# Single changes to an antibody against Rab-7B

The target was the Ras-related protein Rab-7B from Dictyostelia.

Target sequence (residues cited without a prefix): MTKGRKIIKVVIIGEKSVGKTSILRRYVDKRFVTLKPTIGVDFVMVSENMVTLQLWDTSGQERFRSLEISYYRGADYCILVFDVTNEKTLYDLKLWRDDFIEKTEIRDPILFPFIILGNKIDDPNRVVTEKAAIQWCKDNIGGNLTYFDTSAKDNINIEQVFKHISNQCENQPQSNEIPPEQLISLTEKKSNQSSCC

Starting antibody Fv (heavy chain H:, light chain L:, each numbered sequentially): VH: QVQLVQSGAEVKKPGSSVKVSCKASGGSVYDFGVSWVRQAPGQGLEWMGGILLRFDRTNYAQKFQGRVTITADESTSTAYMELSSLRSEDTAVYYCARAGLGLGGVLDIWGQGTMVTVSS VL: DIQMTQSPSTLSASVGDRVTITCRASRDVGKNLAWYQQKPGKAPKLLIYLASKLQSGVPSRFSGSGSGTEFTLTISSLQPDDFATYYCQQNFRYLKYTFGGGTKVEIK

A model of the two together, with the target as the first chain:
């Protein structure tokens, strides 16, 4: 079942209430998930093809409008999530992208593989079209963007997002430091943050 | 639609402080960033700093770090810029401007400017 | 801080002339560049955002181009209303801005 696998760190960021946790929960549903340690780290390990995705859900920390560097460090992909029924959450992605870039000290942000999710497309009150979102992100986020319309509620494109990541990674040389089952809280304990106020 | 109205001109002595206000109507300073930009007579524009309350974010240009304090009050929809330890070279017009995220943060709406004169 | 270098600092031109102003960033800012017009005694006015997009109400004789570190503002046929000072400004990161030094366009 499991063999020496490439570990891909994926951080999922965006405003509260855009559905970050719902997307993650939908993806891991009915999958075999390597249990994360009980020492308070905020990620899950999911096997996808020949890679293991280390998925960092940042829900509950948005109240600080910034994340600790340990959430970002070593990220291979950054997923930016907005709510298609709330145009402000699309615009907020520039702030979340800026925070990621600043804290990871990426030398060339134009080359970094950001993935944009327009979530809640099942909602009839959609105000941001796919075409408008793609254009705004090209203009304001920059880089070689990948975009998906998603719905955690209706399970639209959730699998496709994470399979896209695994497919991009299969042909790269293996940079293996630790097998997935042996990955123990390298950041030590992270306090669980509630969605505050 | 959104309008920014600034407090009136001020004359100050060296070593004192000035606090300029910027009141938003037709929108709330909670929802968009407010930048402060100054212009000395015959000189170019200098970005001083800005605030976005919704994200609890305040940034300052390095030149003004330590002398400028930028705040905002959601209940009155008013942003403030306070510059301390004034010198004659701080004589300038001080502008506030909206930095709307929808256009990537460009300064699309400007206040009328506030002349601050620092006389020795 | 990202430095913005604008040239020329002063430019003399006649009505009808094609005017070109350049702006250089000290590092890659993508298309995150805006141009402003300022007339004496007035607040600056946004002309162009995202290097090349005209703000609503701006005449089509204004155009912008460039990306990365090199940017150009062009006035295809200078009008009397266009004698003013022009500034570029980078907005690569939100609320971390820098202006160019300005270009004063004067009547010849």
């Amino acid at each position: 079942m499991t063999k020496g696998r490439k570990i891909i760190k994926v951080v999922i960021i965006g405003e509260k209430s855009v559905g970050k946790t719902s997307i993650l929960r939908r993806y891991v549903d009915k999958r075999f998930v390597t249990l994360k340690p009980t020492i308070g780290v905020d990620f899950v390990m999911v096997s996808e093809n020949m890679v293991t995705l280390q998925l960092w859900d940042t829900s509950g920390q948005e109240r600080f409008r910034s994340l600790e560097i340990s959430y970002y460090r070593g990220a291979d992909y950054c997923i930016l999530v907005f709510d298609v029924t709330n145009e402000k959450t699309l615009y907020d992605l520039k702030l979340w992208r800026d925070d990621f870039i600043e804290k990871t000290e990426i030398r060339d942000p134009i080359l970094f593989p950001f993935i944009i999710l327009g979530n809640k497309i099942d909602d009839p009150n959609r105000v941001v079209t796919e075409k408008a979102a793609i254009q705004w992100c090209k203009d304001n986020i920059g880089g070689n963007l990948t975009y998906f319309d998603t719905s955690a509620k209706d399970n639209i494109n959730i699998e496709q997002v994470f399979k896209h990541i695994s497919n991009q990674c299969e042909n790269q040389p293996q940079s293996n430091e630790i097998p997935p089952e042996q990955l123990i809280s390298l950041t030590e304990k992270k306090s669980n943050q509630s969605s505050c106020c | 639609q959104v309008q920014l109205v600034q407090s009136g001109a001020e004359v100050k002595k060296p070593g004192s402080s000035v606090k300029v206000s910027c009141k938003a109507s037709g929108g709330s300073v909670y929802d968009f960033g407010v930048s402060w930009v100054r212009q000395a007579p015959g000189q170019g524009l200098e970005w001083m700093g800005g605030i976005l309350l919704r994200f609890d974010r305040t940034n300052y240009a390095q030149k003004f770090q330590g002398r400028v304090t930028i705040t905002a009050d959601e209940s009155t929809s008013t942003a403030y810029m306070e510059l301390s330890s004034l010198r004659s070279e701080d004589t300038a017009v001080y502008y506030c401007a909206r930095a709307g995220l929808g256009l990537g943060g460009v300064l699309d709406i400007w206040g009328q400017g506030t002349m601050v004169t620092v006389s020795s | 801080d990202i430095q913005m270098t604008q040239s020329p600092s002063t430019l003399s031109a006649s009505v009808g002339d094609r005017v070109t102003i350049t702006c250089r960033a000290s590092r890659d800012v993508g298309k995150n560049l805006a141009w402003y017009q300022q007339k004496p005694g007035k607040a600056p006015k946004l002309l162009i955002y995202l290097a090349s997009k005209l703000q609503s109400g701006v005449p089509s004789r204004f155009s912008g181009s460039g990306s990365g570190t090199e940017f150009t503002l062009t006035i295809s046929s200078l009008q009397p209303d266009d004698f003013a000072t022009y500034y570029c400004q980078q907005n690569f990161r939100y609320l971390k801005y820098t202006f160019g030094g300005g270009t004063k366009v004067e009547i010849k």

All structures and binding outcomes here were predicted by computation, and none was measured.

## Round 1: H:R57Y

With H:R57Y in CDR-H2, computed binding went down sharply. The arginine had only grazed R65, L95 and D99, and the tyrosine variant could not be placed reliably on the target. Losing a positive charge near acidic D99 may have mattered, but such faint contacts hardly explained so large a drop.

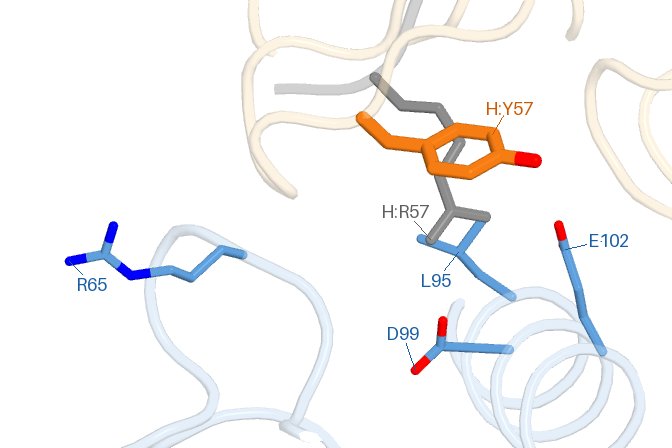
H:R57Y near R65, L95, D99 and E102, with the old side chain gray, the new one orange and target residues blue. Throughout, dashed lines are the polar contacts of just the one model drawn; the discussion ignores those that don't recur across predictions.

## Round 2: H:L52N

H:L52N, also in CDR-H2, was expected to reduce affinity greatly. The leucine had rested against L95 on a target helix, whereas the variant had no dependable binding position. Polar asparagine was probably a poor partner for that hydrocarbon side chain.

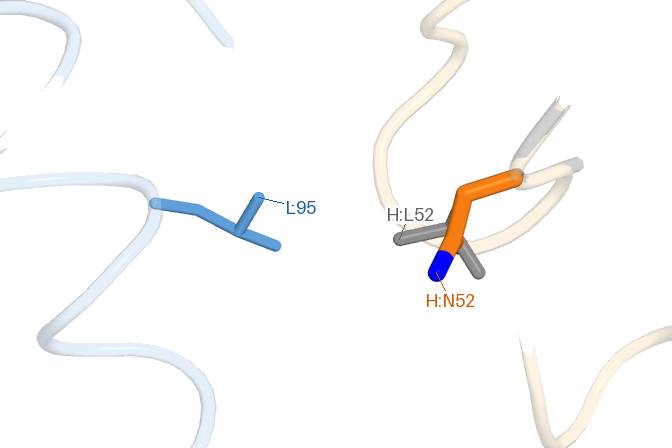
H:L52N beside L95, with the variant laid onto the earlier design's pose.

## Round 3: L:F92Q

The modelled interface deteriorated severely with L:F92Q in CDR-L3. The phenylalanine had lain against P109 and formed a backbone hydrogen bond with R97. With glutamine, the antibody's placement became uncertain. Since glutamine offered the same backbone groups, the missing aromatic ring was the likelier cause.

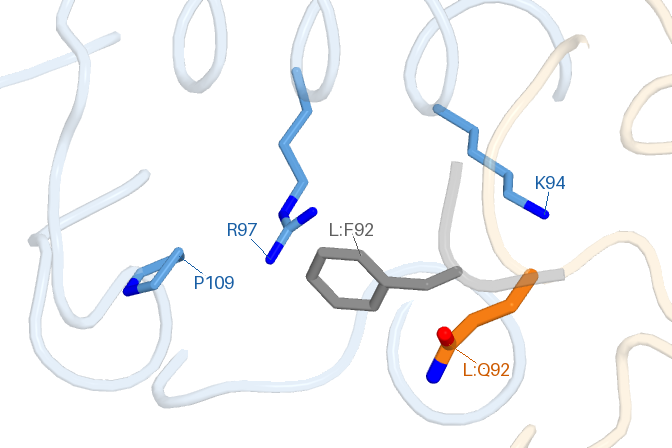
L:F92Q with target residues K94, R97 and P109.

## Round 4: H:G104S

Computed binding went down with H:G104S in CDR-H3. The glycine had made backbone hydrogen bonds with K94 and N140. Serine still bonded to N140 but not to K94, the antibody moved on the target, and H:G102 lost its backbone bond to W136. Even a small side chain seemed to disturb a loop that bound largely through its main chain.

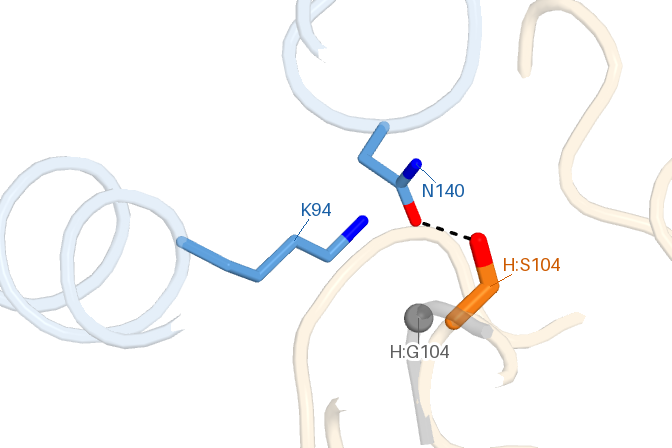
H:G104S alongside K94 and N140.

## Round 5: L:K53E

L:K53E in CDR-L2 brought a steep fall in computed binding. The lysine had formed a salt bridge with D139, and no trustworthy arrangement emerged for the variant. Reversing the charge presumably turned attraction into repulsion.

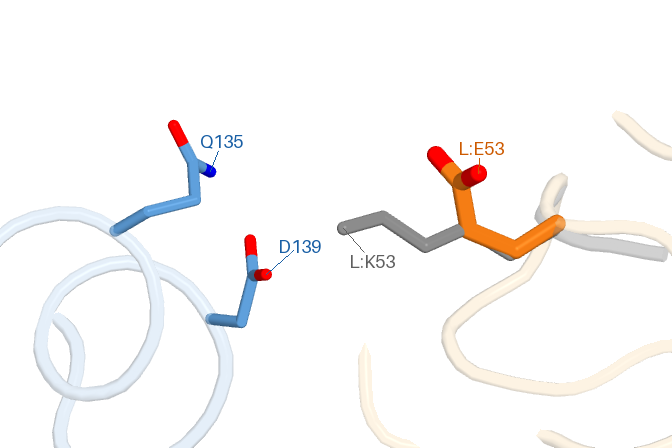
L:K53E near Q135 and D139, with the variant superimposed on the earlier design's pose.

## Round 6: H:F55E

H:F55E in CDR-H2 was expected to reduce affinity substantially. The phenylalanine had nestled among R65, D92, L95 and W96. Of these, glutamate kept only L95, and in the altered binding position it lay near E15, another negative charge. Lost ring packing and charge repulsion probably both contributed.

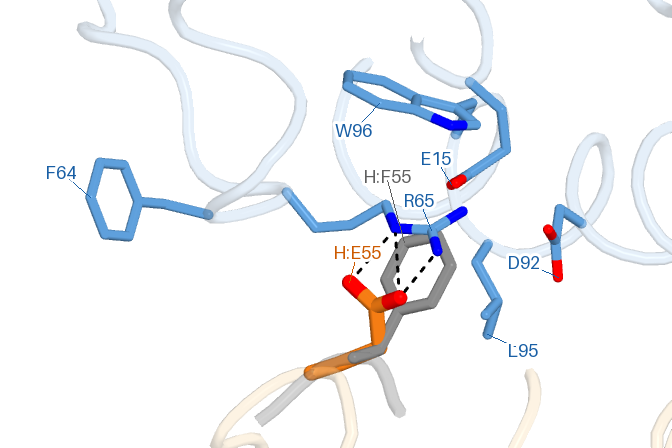
H:F55E amid E15, F64, R65, D92, L95 and W96.

## Round 7: L:Y94W

With L:Y94W in CDR-L3, the modelled interface deteriorated. Tryptophan preserved the tyrosine's packing against L95 and its backbone hydrogen bond with D98, and also reached K94. These contacts did not explain the decline, but they showed that touching more of the target need not improve a prediction.

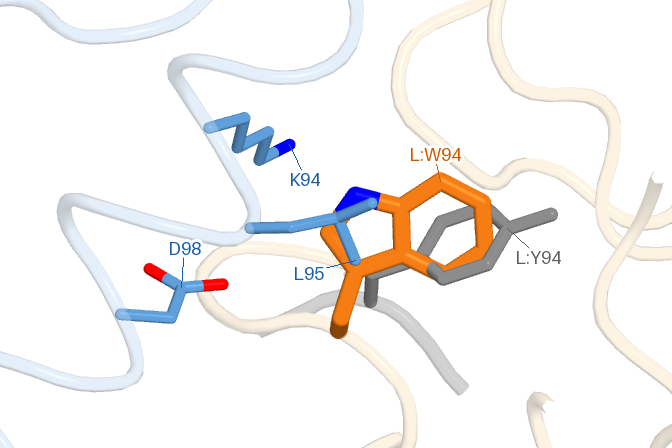
L:Y94W next to K94, L95 and D98.

## Round 8: H:L103F

Computed binding went down heavily after H:L103F in CDR-H3. The leucine had merely brushed N140, yet the variant's position on the target was unresolved. The contacts gave no clear reason, although a bulky ring might have distorted the loop between the hydrogen-bonding H:G102 and H:G104.

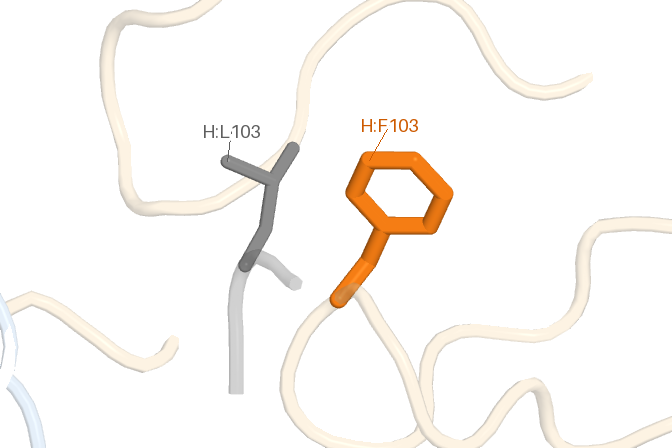
H:L103F, with no target residue near enough to be drawn.

## Round 9: H:L101A

H:L101A in CDR-H3 was expected to reduce affinity. Leucine had spanned Y91 and L95, while alanine reached only L95. The backbone bonds from H:G102 to W136 and from H:G104 to N140 disappeared, as did the contact of H:F55 with D92.

H:R54 gained a salt bridge with E15, H:F55 met D99 and H:R57 met E102, but these did not compensate. The larger leucine had probably helped to seat CDR-H3.

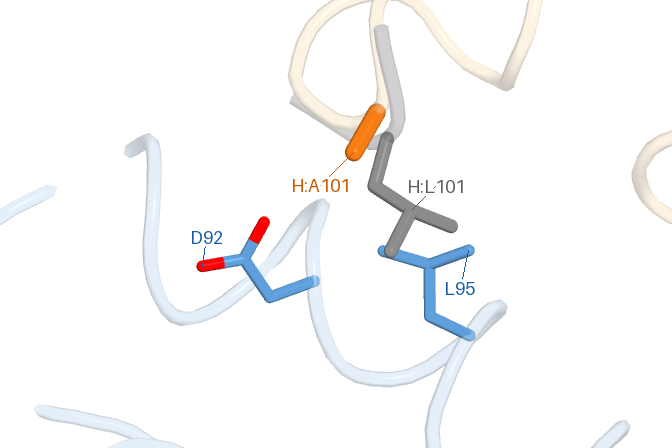
H:L101A near D92 and L95, with the old binder laid onto the new pose.

## Round 10: L:G30S

The modelled interface deteriorated badly with L:G30S in CDR-L1. The glycine had made no consistent contact with the target, and the variant could not be positioned with confidence, so contacts offered no explanation. The loop may have needed a backbone shape that glycine adopts more easily than serine.

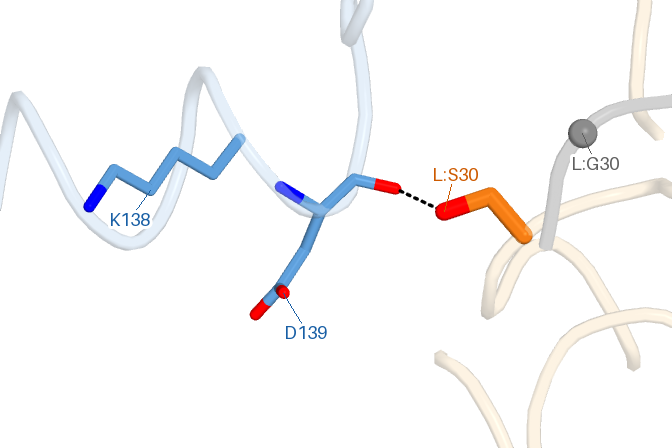
L:G30S in the vicinity of K138 and D139.

## Round 11: H:R54M

H:R54M in CDR-H2 sent computed binding far down. The arginine had formed a salt bridge with D92, and the variant yielded no reliable complex. Methionine is also long and flexible but is uncharged, which suggested that the charge was what counted. The starting design remained the running best.

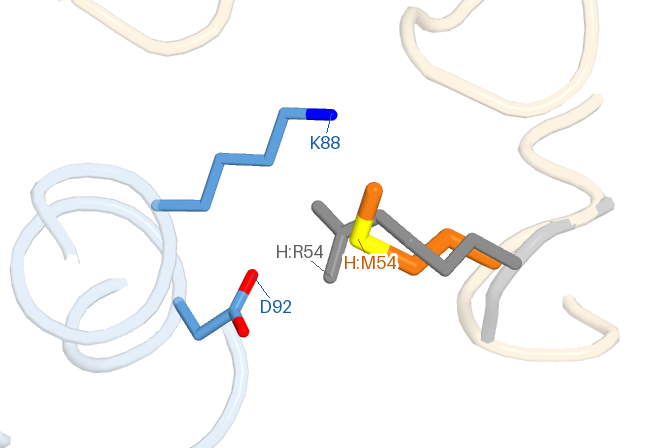
H:R54M near K88 and D92, with the variant overlaid on the earlier design's pose.

## Round 12: L:D28W

With L:D28W in CDR-L1, computed binding went up. The aspartate had only skimmed I110, whereas tryptophan lay against P109, I110 and the loop residues G142 and G143. Its broad ring probably suited this uncharged patch, where glycines leave the backbone exposed. The change was carried forward in the new running best.

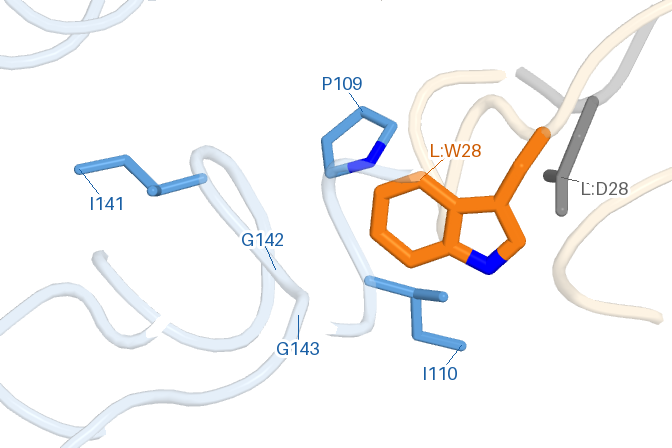
L:D28W with P109, I110, I141, G142 and G143.

## Round 13: L:L50I

L:L50I in CDR-L2 was expected to enhance affinity, and it joined L:D28W in the running best. Both leucine and isoleucine sat against D139, so the contacts did not account for the gain. Branching closer to the backbone may have given a snugger fit.

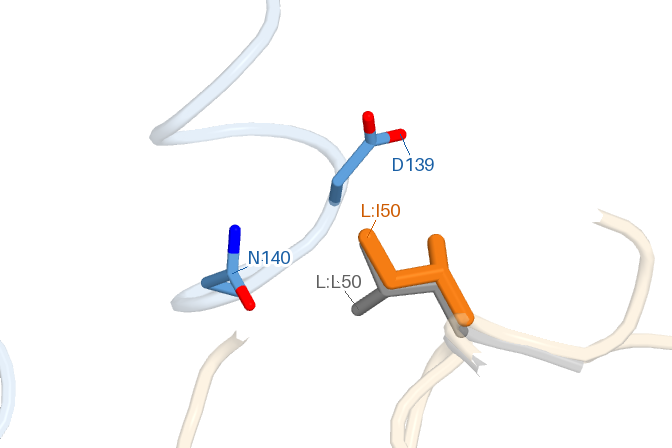
L:L50I beside D139 and N140.

## Round 14: H:G102P

The modelled interface improved with H:G102P in CDR-H3, and the running best took on this change too. Proline kept the glycine's backbone hydrogen bond with W136 and added packing against Y91. Its ring may also have stiffened the loop in a shape suited to the target.

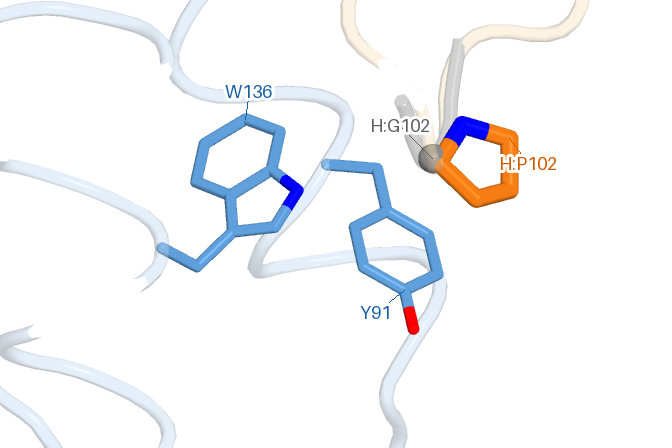
H:G102P with Y91 and W136.

## Round 15: L:Y94W

When L:Y94W was made on the updated running best, computed binding went down steeply. As in round 7, tryptophan retained the L95 contact and the D98 backbone bond and added K94. Elsewhere, H:L101 lost touch with L95, while H:L52, which had drifted from L95, regained it. H:R57 formed a salt bridge with E102, and H:R54 moved away from the similarly charged K88.

The larger ring may have unsettled the packing around L95, though the contacts did not clearly explain either tryptophan result. Tyrosine stayed.

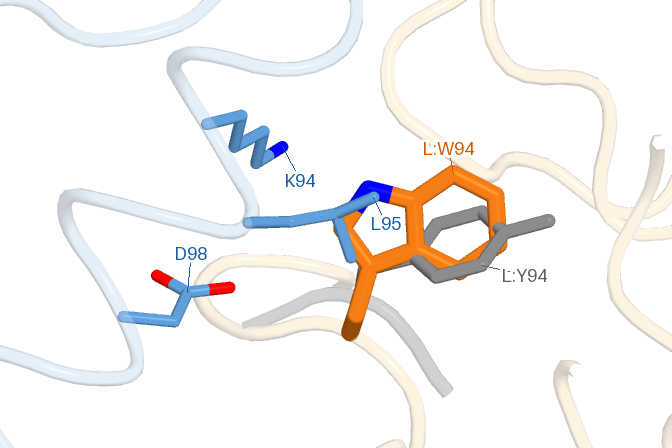
L:Y94W alongside K94, L95 and D98.

## The resulting design

The best design overall carried L:D28W, L:L50I and H:G102P. Its computed binding was far above that of the starting antibody, and its interface was predicted with confidence.

Final sequence: VH: QVQLVQSGAEVKKPGSSVKVSCKASGGSVYDFGVSWVRQAPGQGLEWMGGILLRFDRTNYAQKFQGRVTITADESTSTAYMELSSLRSEDTAVYYCARAGLPLGGVLDIWGQGTMVTVSS VL: DIQMTQSPSTLSASVGDRVTITCRASRWVGKNLAWYQQKPGKAPKLLIYIASKLQSGVPSRFSGSGSGTEFTLTISSLQPDDFATYYCQQNFRYLKYTFGGGTKVEIK

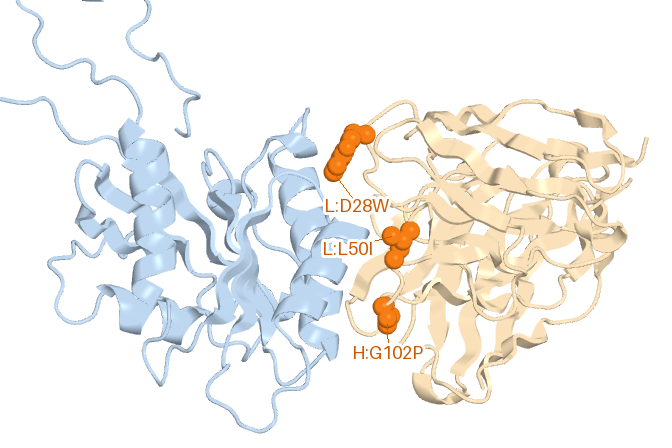
The whole final complex, with the target pale blue, the binder pale orange and side chains that differ from the start shown as orange spheres.

## What Rab-7B wants from a binder

The predictions favored hydrophobic and aromatic side chains around the helical surface bearing Y91, L95 and W96: phenylalanine at H:55, leucine at H:101, proline at H:102 and tyrosine at L:94. Leucine also fared better than asparagine at H:52, although its L95 contact was absent from the final model. Further along, they favored phenylalanine at L:92 against R97 and P109, and tryptophan at L:28 against I110, G142 and G143.

The acidic residues D92 and D139 were best met by positive charges, from H:R54 and L:K53 respectively. In the final model, L:K31 also paired with D139, and isoleucine was preferred to leucine against it at L:50. Backbone hydrogen bonds tied H:P102 to W136 and H:G104 to K94 and N140. L:N32 and L:N91 also bonded to K94, and L:R93 lay against D98 and E102, but these positions were never varied.

The predictions argued against polar replacements at the hydrophobic contacts, removing or reversing the salt-bridging charges, shrinking H:L101, and enlarging L:Y94 or H:L103. They also favored keeping H:R57 and the glycines at H:104 and L:30. Sparse contact did not make a position safe to change: of the residues that hardly met the target, only L:D28 gave a computed gain, when its replacement reached a nearby uncharged patch.